# A Minibinder for Hydroxymethylbilane Synthase

The target, hydroxymethylbilane synthase from Verrucomicrobiota: MSGSLTIRYTRRSFRQQPASPLSKSRTTFQTVKSKIILGTRGSDLARAQTRLVEKAIQAAQPDIQIQIRVITTGGDKARLPEREAGRKGLFTAEIEQALLARDIDIAVHSAKDLPSETNPDAEIGAVLPRGPINDVLVSKHPGGLASLPQSAAVATGSVRRKHQLLWKRADLKLVDLRGNVPTRLRKLATEDWDAIVLARAGLARLSLSPSNHNIGAAREPNCEFSFEDRQLSIEILSSEVFVPAGGQGIIALQVRANDENMQAIVELVNDHNTFVCLRAEREFLRQLHGDCDCPVGVLATIQGNKMNLRAQLFTDQSAAPLEAEVEGLHNEREYLAGRLLDRLRA

The starting binder, 93 residues long: MSPWTEADRAEAERLAKEAIARFEALITTDQDREVKKHMDMDALRRTVLRYARILLKLARKTGLTDEEIVQKGTGAAQFKFQVFKNKYLRENR

Structure prediction before any mutation:
Amino acid sequence: MSGSLTIRYTRRSFRQQPASPLSKSRTTFQTVKSKIILGTRGSDLARAQTRLVEKAIQAAQPDIQIQIRVITTGGDKARLPEREAGRKGLFTAEIEQALLARDIDIAVHSAKDLPSETNPDAEIGAVLPRGPINDVLVSKHPGGLASLPQSAAVATGSVRRKHQLLWKRADLKLVDLRGNVPTRLRKLATEDWDAIVLARAGLARLSLSPSNHNIGAAREPNCEFSFEDRQLSIEILSSEVFVPAGGQGIIALQVRANDENMQAIVELVNDHNTFVCLRAEREFLRQLHGDCDCPVGVLATIQGNKMNLRAQLFTDQSAAPLEAEVEGLHNEREYLAGRLLDRLRA
Amino acid sequence: MSPWTEADRAEAERLAKEAIARFEALITTDQDREVKKHMDMDALRRTVLRYARILLKLARKTGLTDEEIVQKGTGAAQFKFQVFKNKYLRENR
């Protein structure tokens, strides 16, 4: 007996139990909508992530019609006032508003962009399997961070990345960086900068877009690639040293809290291990921001029921971070996060 | 609005266990048994439980029966298995 028979059992069990007219009449209940609307940002990365969501949902429910709707956000506007730059929620507030207004059914986000403060009317209903968690250094120079020239200019807009870079290379000149990933790569190629820092998952996901085929995926450590006829080098930064932002590498599917039909649809594509890791990272950030606004990296990993949660916390007292980790059960995330915070304070 | 009771949690657990049992009964070939050995079955069980909980809440509004919830849970398990199997076979050829 072949594995294809098992596959057809799955599809026949779902579709091929029409032994009763009542089973057919039950297709009128509200468990599956015939059309759903995914809300997303207009950037190439956001569109690429949303197509991954579309493919996942269509694989689980082939008969669902999916429409993608681009929501223009305050963070996407070219003339954003300086005092609003860097605020949490710049990319998510209008999409969440469209969700609550029922203009869209599922909001697609990079999980690291979501504020730690929760809206009781919306929830993260599902996440896709986690992509790469590392940061990468993209440089004009071979040899990575250690080989950058004295006082090299490195661009990033992330306070966490700035602290991590200065911890390892106190001589670096840090420059603010804005724009989508292709814009950042063009700026690297044209400005007097030596390197930039990006999330590995963002670079990998952009390589799937037709307009960004020349970026190449950062699939191998310490590789070189061409971007618009410029040779660039990539170093995958160790997550032991460069602990990522909470939720890095995770695509989140936000749904209305009272929408059980949509909750059921997105659950079919939910990755449970990624989901519980994200919840643990977000719970730690929630507890931390009640006490402290320090730059922070946090990462959860899971094997079976056992979860590891670790963090780096940068303070005014030292260039080196406070670091700690804890292990425990994934269903005790509040306790696990509290223990981690206590160890960081010790 | 009816709060989610201990009886509701127990019922979701019962339906999820039945759905997993039906899924496991469909694993009959040597290839599928080998693939299942490498799958994170604890994560699968948790996924099916969460799905059953959602479907029970939906049943309050729609009249889904316990049998329909079990059937949908079995299908979810089969889908997750097929996704894993496709990846596993591709990476281990």

The site is largely helical, comprising target residues from Asn258 to Arg279, a patch around Ala59 and Ala60, and Gly125 on a strand. It mixes acidic side chains, nonpolar surface and accessible backbone, and the binder faces it mainly with helices 3 and 4.

All structures and binding effects here are computed, and experiments might show otherwise. Each trial makes replacements in the template, the best design so far, and is compared with it.

## 1. Ile54 to Val and Gln82 to Ile

Given Ile54 to Val and Gln82 to Ile, the variant is expected to fall far short of the template in binding the target. Ile54, on binder helix 3, rests against target Gln263, Ala264 and Glu267, whereas Gln82, on helix 4, has no steady partner. The variant cannot be placed reliably. The shorter valine may leave a gap, but the replacements are not tested separately.

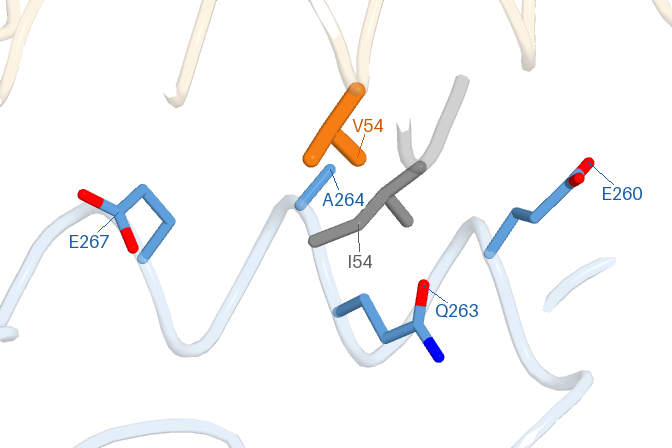
Ile54 to Val, with the old side chain gray, the new one orange, and target Glu260, Gln263, Ala264 and Glu267 blue. Here and below, any dashes link polar atoms that lie close in one sampled model; a bond that most other predictions lack is treated as absent in the text.

## 2. Arg45 to Asp

Seemingly, the Arg45 to Asp variant's predicted affinity is lower than the template's. This helix 3 position makes no lasting target contact with either charge. The binder shifts, but the contacts do not explain the loss.

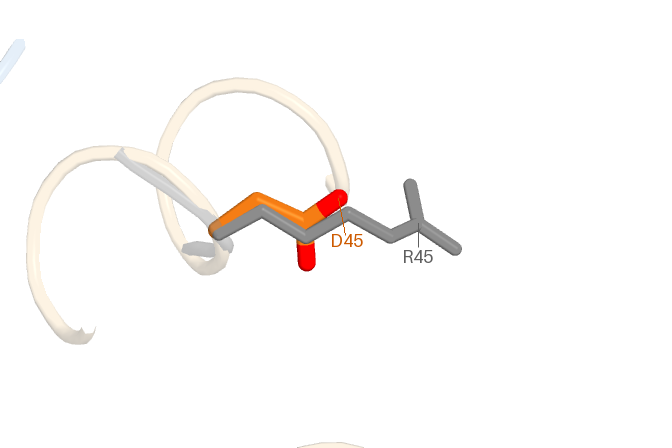
Arg45 to Asp, with the old binder laid onto the new pose and no target residue near enough to draw.

## 3. Gly63 to Tyr and Glu68 to Trp

Once Gly63 to Tyr and Glu68 to Trp are introduced, the modelled interaction weakens greatly. Neither the binder's loop glycine nor its helix 4 glutamate steadily engages the target, yet the variant's placement becomes uncertain. The bulky rings may disturb the binder's own shape.

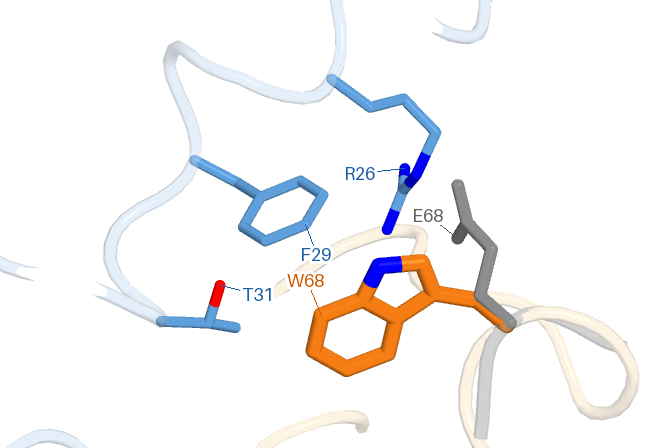
Glu68 to Trp, overlaid on the template's pose, with target Arg26, Phe29 and Thr31.

## 4. Thr47 to Asp and Lys80 to Thr

Given Thr47 to Asp and Lys80 to Thr, binding is expected to fall far below the template's. Thr47, on binder helix 3, grazes target Glu267 and His272, while Lys80, on helix 4, hydrogen-bonds to the backbone of target Leu268 and Asn270. No dependable complex emerges. Aspartate may repel target Glu267, and threonine lacks lysine's reach; either could be responsible.

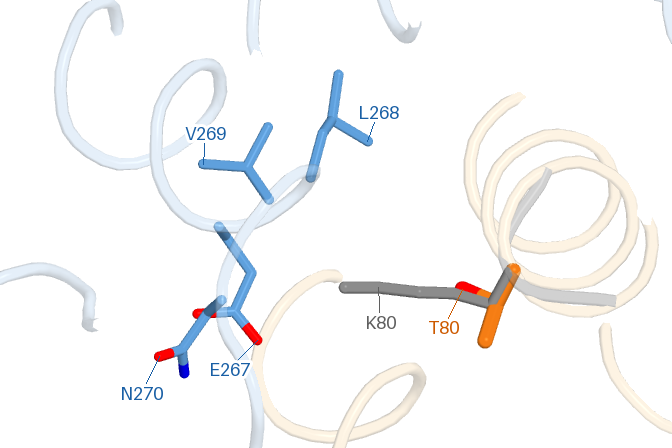
Lys80 to Thr, overlaid on the template's pose, with target Glu267 through Asn270.

## 5. Ala43 to Leu and Ile54 to Trp

With Ala43 to Leu and Ile54 to Trp, computed affinity appears far lower than the template's. Binder Ala43 just brushes target His272 and Asn273, and binder Ile54 already lies against the target helix. Enlarging these helix 3 residues may crowd the interface, though the variant's geometry is too uncertain to tell.

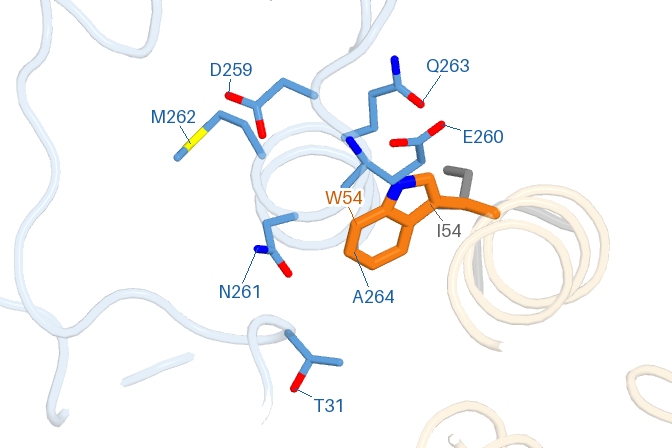
Ile54 to Trp, overlaid on the template's pose, with target Thr31 and Asp259 through Ala264.

## 6. Ile54 to Asn and Glu68 to Ser

Once Ile54 to Asn and Glu68 to Ser are introduced, the predicted interaction weakens sharply, leaving no well-defined pose. Asparagine is near isoleucine in size but polar, and probably suits the surface around target Ala264 poorly. Binder Glu68 has no steady contact to lose, although its replacement may contribute.

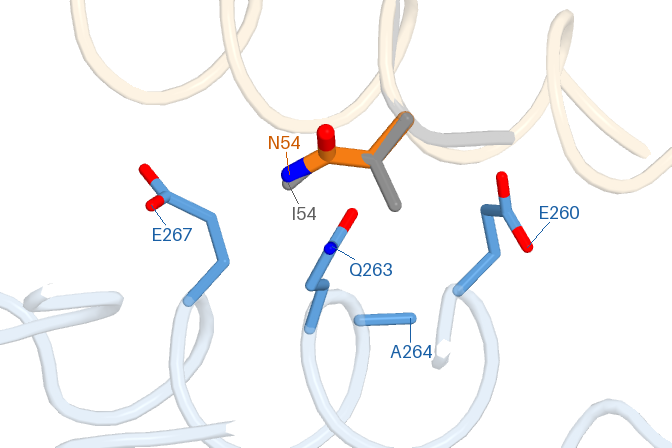
Ile54 to Asn, overlaid on the template's pose, with target Glu260, Gln263, Ala264 and Glu267.

## 7. Leu58 to Tyr

Given Leu58 to Tyr, the variant is expected to fall short of the template in binding. On binder helix 3, leucine leans against target Glu260. Tyrosine also reaches target Phe29 and Asn261, and the binder shifts. Accommodating the ring may cost more than its wider contact returns.

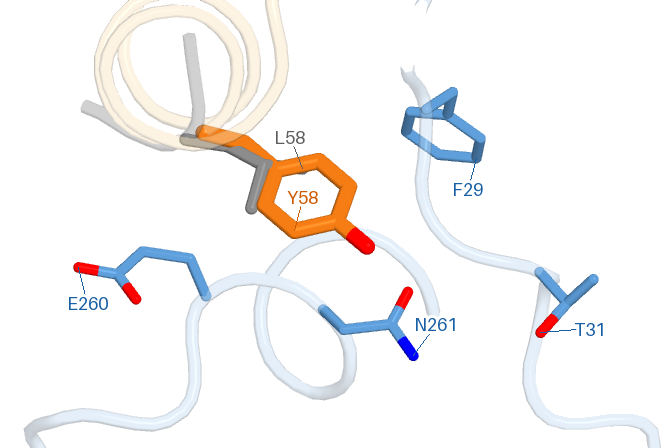
Leu58 to Tyr, with target Phe29, Thr31, Glu260 and Asn261.

## 8. Lys80 to Tyr

The Lys80 to Tyr variant's predicted affinity appears far below the template's. Lysine's flexible chain brings an ammonium group to the backbone of target Leu268 and Asn270. A rigid, neutral ring presumably cannot reproduce those hydrogen bonds, and the variant finds no convincing placement.

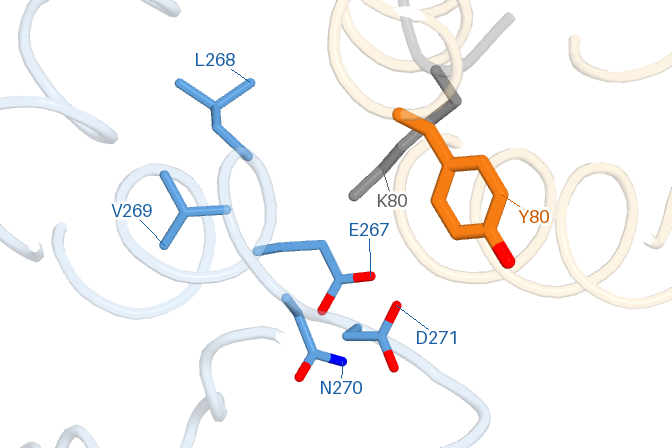
Lys80 to Tyr, with target Glu267 through Asp271.

## 9. Arg45 to Asp and Thr47 to Ser

Once Arg45 to Asp and Thr47 to Ser are introduced, the modelled interaction strengthens greatly, and this variant succeeds the starting design as template. Binder Asp45 has no steady partner, and Ser47, like threonine, only grazes target Glu267 and His272. The pose shifts, however, and binder Lys80 gains a hydrogen bond to the backbone of target Glu267.

Since Asp45 alone is unfavorable in trial 2, the serine makes the difference, at least alongside Asp45. Shedding threonine's methyl group may let helix 3 settle more comfortably.

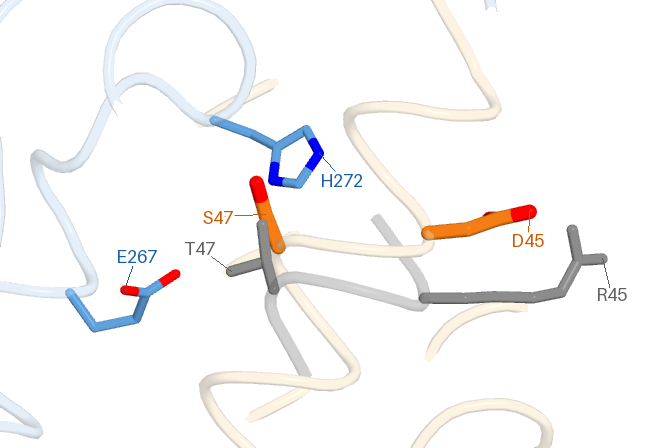
Thr47 to Ser and Arg45 to Asp, with target Glu267 and His272.

## 10. Leu58 to Tyr and Lys80 to Arg

Given Leu58 to Tyr and Lys80 to Arg, binding is expected to fall far short of the new template's. In that template, binder Leu58 meets target Glu260 and Asn261, while binder Lys80 bonds to the backbone of target Glu267, Leu268 and Asn270. Both sets of contacts may suffer, but the variant has no reliable pose in which to check.

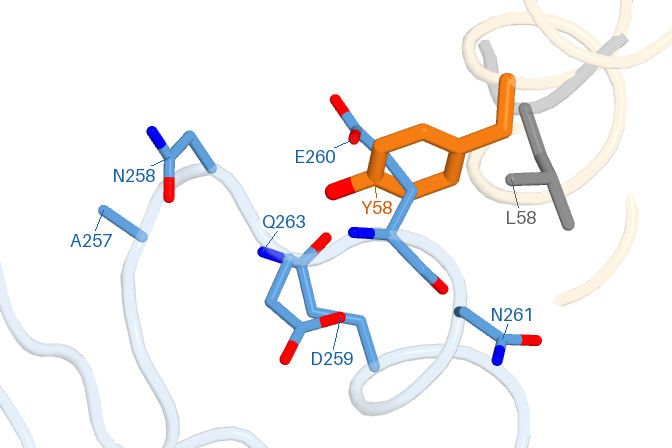
Leu58 to Tyr, overlaid on the template's pose, with target Ala257 through Asn261 and Gln263.

## 11. Lys80 to Arg

Seemingly, Lys80 to Arg alone gives a far lower predicted affinity than the template's. Lysine lies along target Leu268 while bonding to the nearby backbone; with arginine, the binder's position is unresolved. Positive charge is evidently insufficient, perhaps because the broad guanidinium group cannot fit where the compact ammonium does.

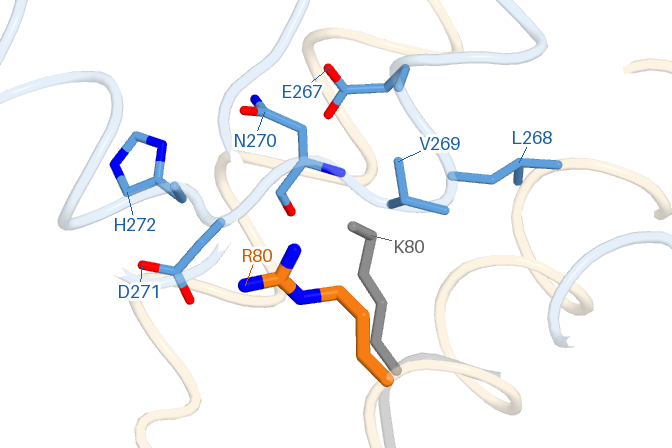
Lys80 to Arg, overlaid on the template's pose, with target Glu267 through His272.

## 12. Tyr51 to Gln and Ala76 to Glu

Once Tyr51 to Gln and Ala76 to Glu are introduced, the computed interaction weakens severely, and no trustworthy arrangement remains. Tyr51, on binder helix 3, covers target Ala264, Glu267 and Leu268; Ala76, on helix 4, lightly touches that same leucine. Losing the ring or bringing a charge beside nonpolar surface could each be costly.

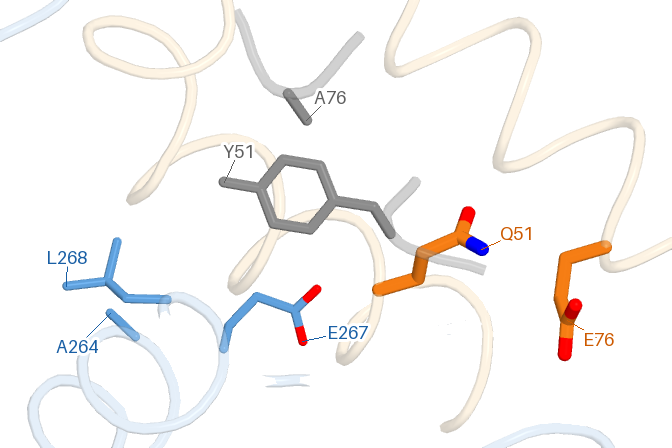
Tyr51 to Gln and Ala76 to Glu, with target Ala264, Glu267 and Leu268.

## 13. Tyr51 to Thr and Ile54 to Tyr

Given Tyr51 to Thr and Ile54 to Tyr, the variant is expected to bind far less well than the template. The original binder residues meet over target Ala264 and Glu267, with the isoleucine extending to target Glu260 and Gln263. Moving the ring one helical turn may create both a hollow and a bump, though the new contacts cannot be assigned.

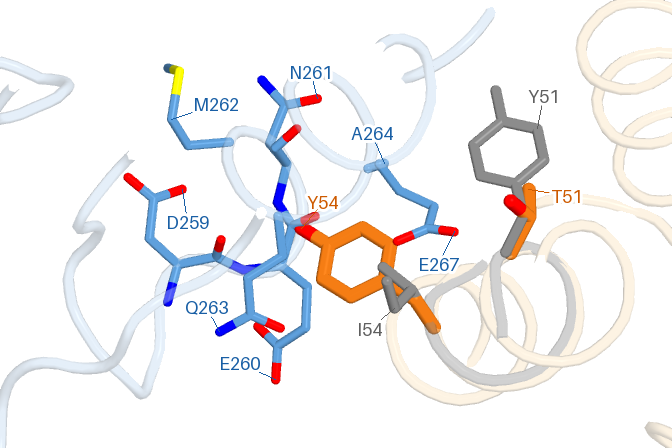
Ile54 to Tyr and Tyr51 to Thr, overlaid on the template's pose, with target Asp259 through Ala264 and Glu267.

## 14. Lys80 to Ser

The Lys80 to Ser variant's modelled affinity appears far lower than the template's, and its placement is doubtful. Serine can donate a hydrogen bond, but it is uncharged and probably too short to reach the target backbone that lysine engages.

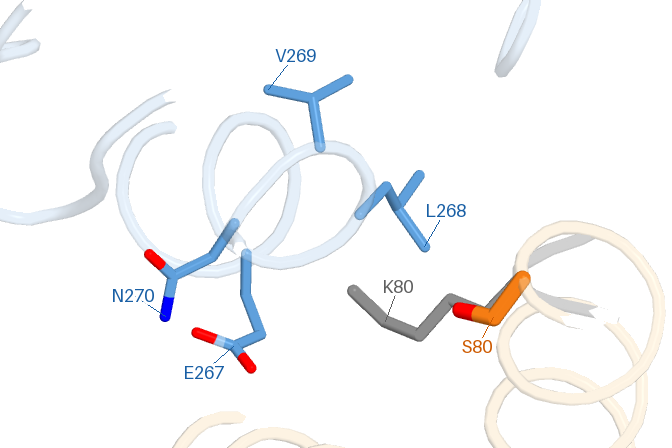
Lys80 to Ser, overlaid on the template's pose, with target Glu267 through Asn270.

## 15. Gly63 to Val

Once Gly63 to Val is introduced, the predicted interaction weakens greatly. The glycine has no steady target contact and the variant no settled pose, so contacts offer no explanation. The loop between binder helices 3 and 4 may need a conformation that glycine adopts easily, which would also fit trial 3.

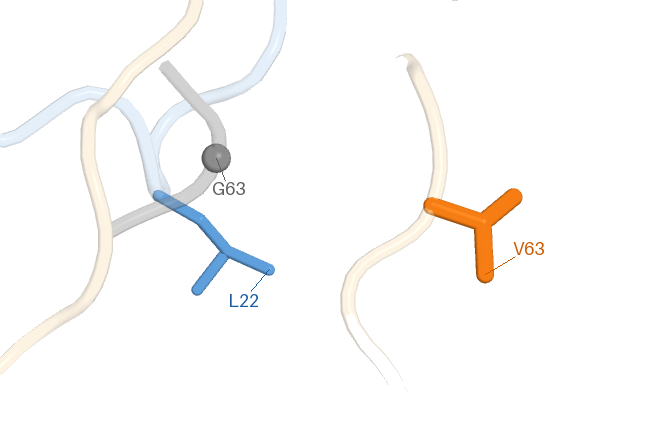
Gly63 to Val, overlaid on the template's pose, with target Leu22.

## 16. Arg46 to Gln

Given Arg46 to Gln, the variant is expected to surpass the template in binding, and it becomes the new template. On binder helix 3, arginine rests against target His272 and hydrogen-bonds to target Asn305. Glutamine keeps the histidine contact but loses the bond as the pose shifts. A shorter, neutral side chain may seat more easily, although the contacts alone do not explain the gain.

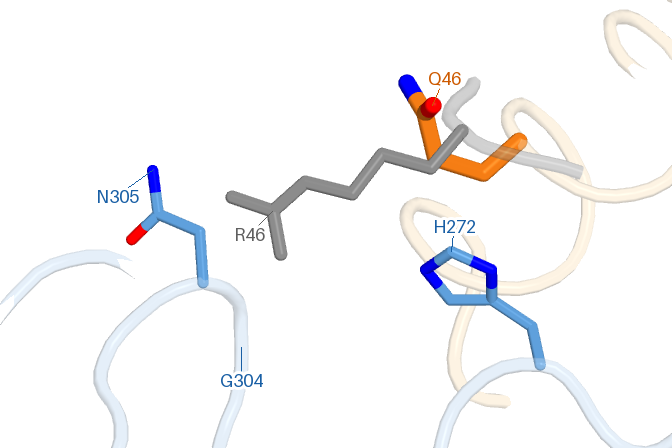
Arg46 to Gln, with target His272, Gly304 and Asn305.

## 17. Glu11 to Arg

Seemingly, the Glu11 to Arg variant's predicted affinity is about the same as the template's, and the replacement is not retained. Although the pose shifts, neither side chain at this binder helix 1 position steadily touches the target, which may explain the tolerance.

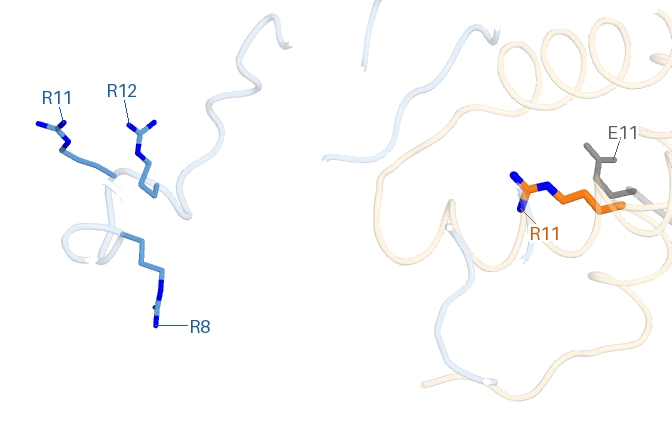
Binder Glu11 to Arg, with the target's Arg8, Arg11 and Arg12.

## What the target asks of a binder

The best design overall carries Arg45 to Asp, Arg46 to Gln and Thr47 to Ser. It is predicted to bind far better than the start, through a confidently modelled interface.

Its sequence: MSPWTEADRAEAERLAKEAIARFEALITTDQDREVKKHMDMDALDQSVLRYARILLKLARKTGLTDEEIVQKGTGAAQFKFQVFKNKYLRENR

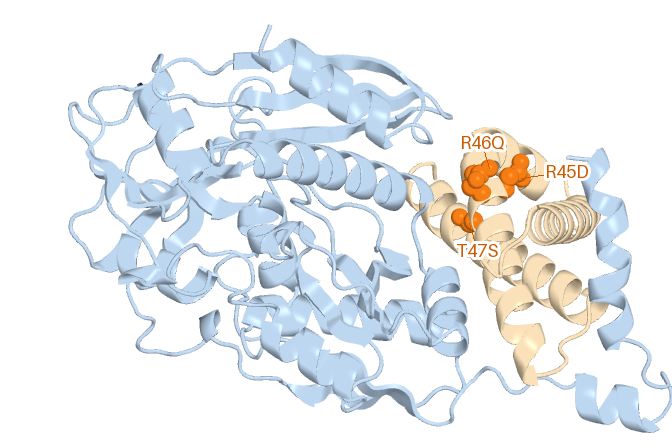
The final complex, with the target pale blue, the binder pale orange, and side chains that differ from the start as orange spheres.

The predictions favor lysine at binder position 80, bonded to the backbone of target Glu267, Leu268 and Asn270; tyrosine, serine and even arginine substitute poorly. They also favor an aromatic Tyr51 and aliphatic Ile54 and Leu58 on the binder, lying along the target helix, although positions 51 and 54 are tested only in paired replacements.

Other contacts persist untested. Binder Arg50 and Lys61 form salt bridges with target Glu267 and Glu260, respectively, and the arginine also bonds to the backbone of target Gly125, despite the like charge of target Arg279 nearby. Binder Asp40 hydrogen-bonds to target Asn273, and binder Phe79 covers target Ala59 and Ala60.

Near target His272, the predictions prefer modest, neutral binder side chains: glutamine at 46 and serine at 47, both assessed alongside Asp45. They argue against replacing the loop glycine at 63, putting tyrosine at 58, or altering the size and polarity of the residues at 51 and 54.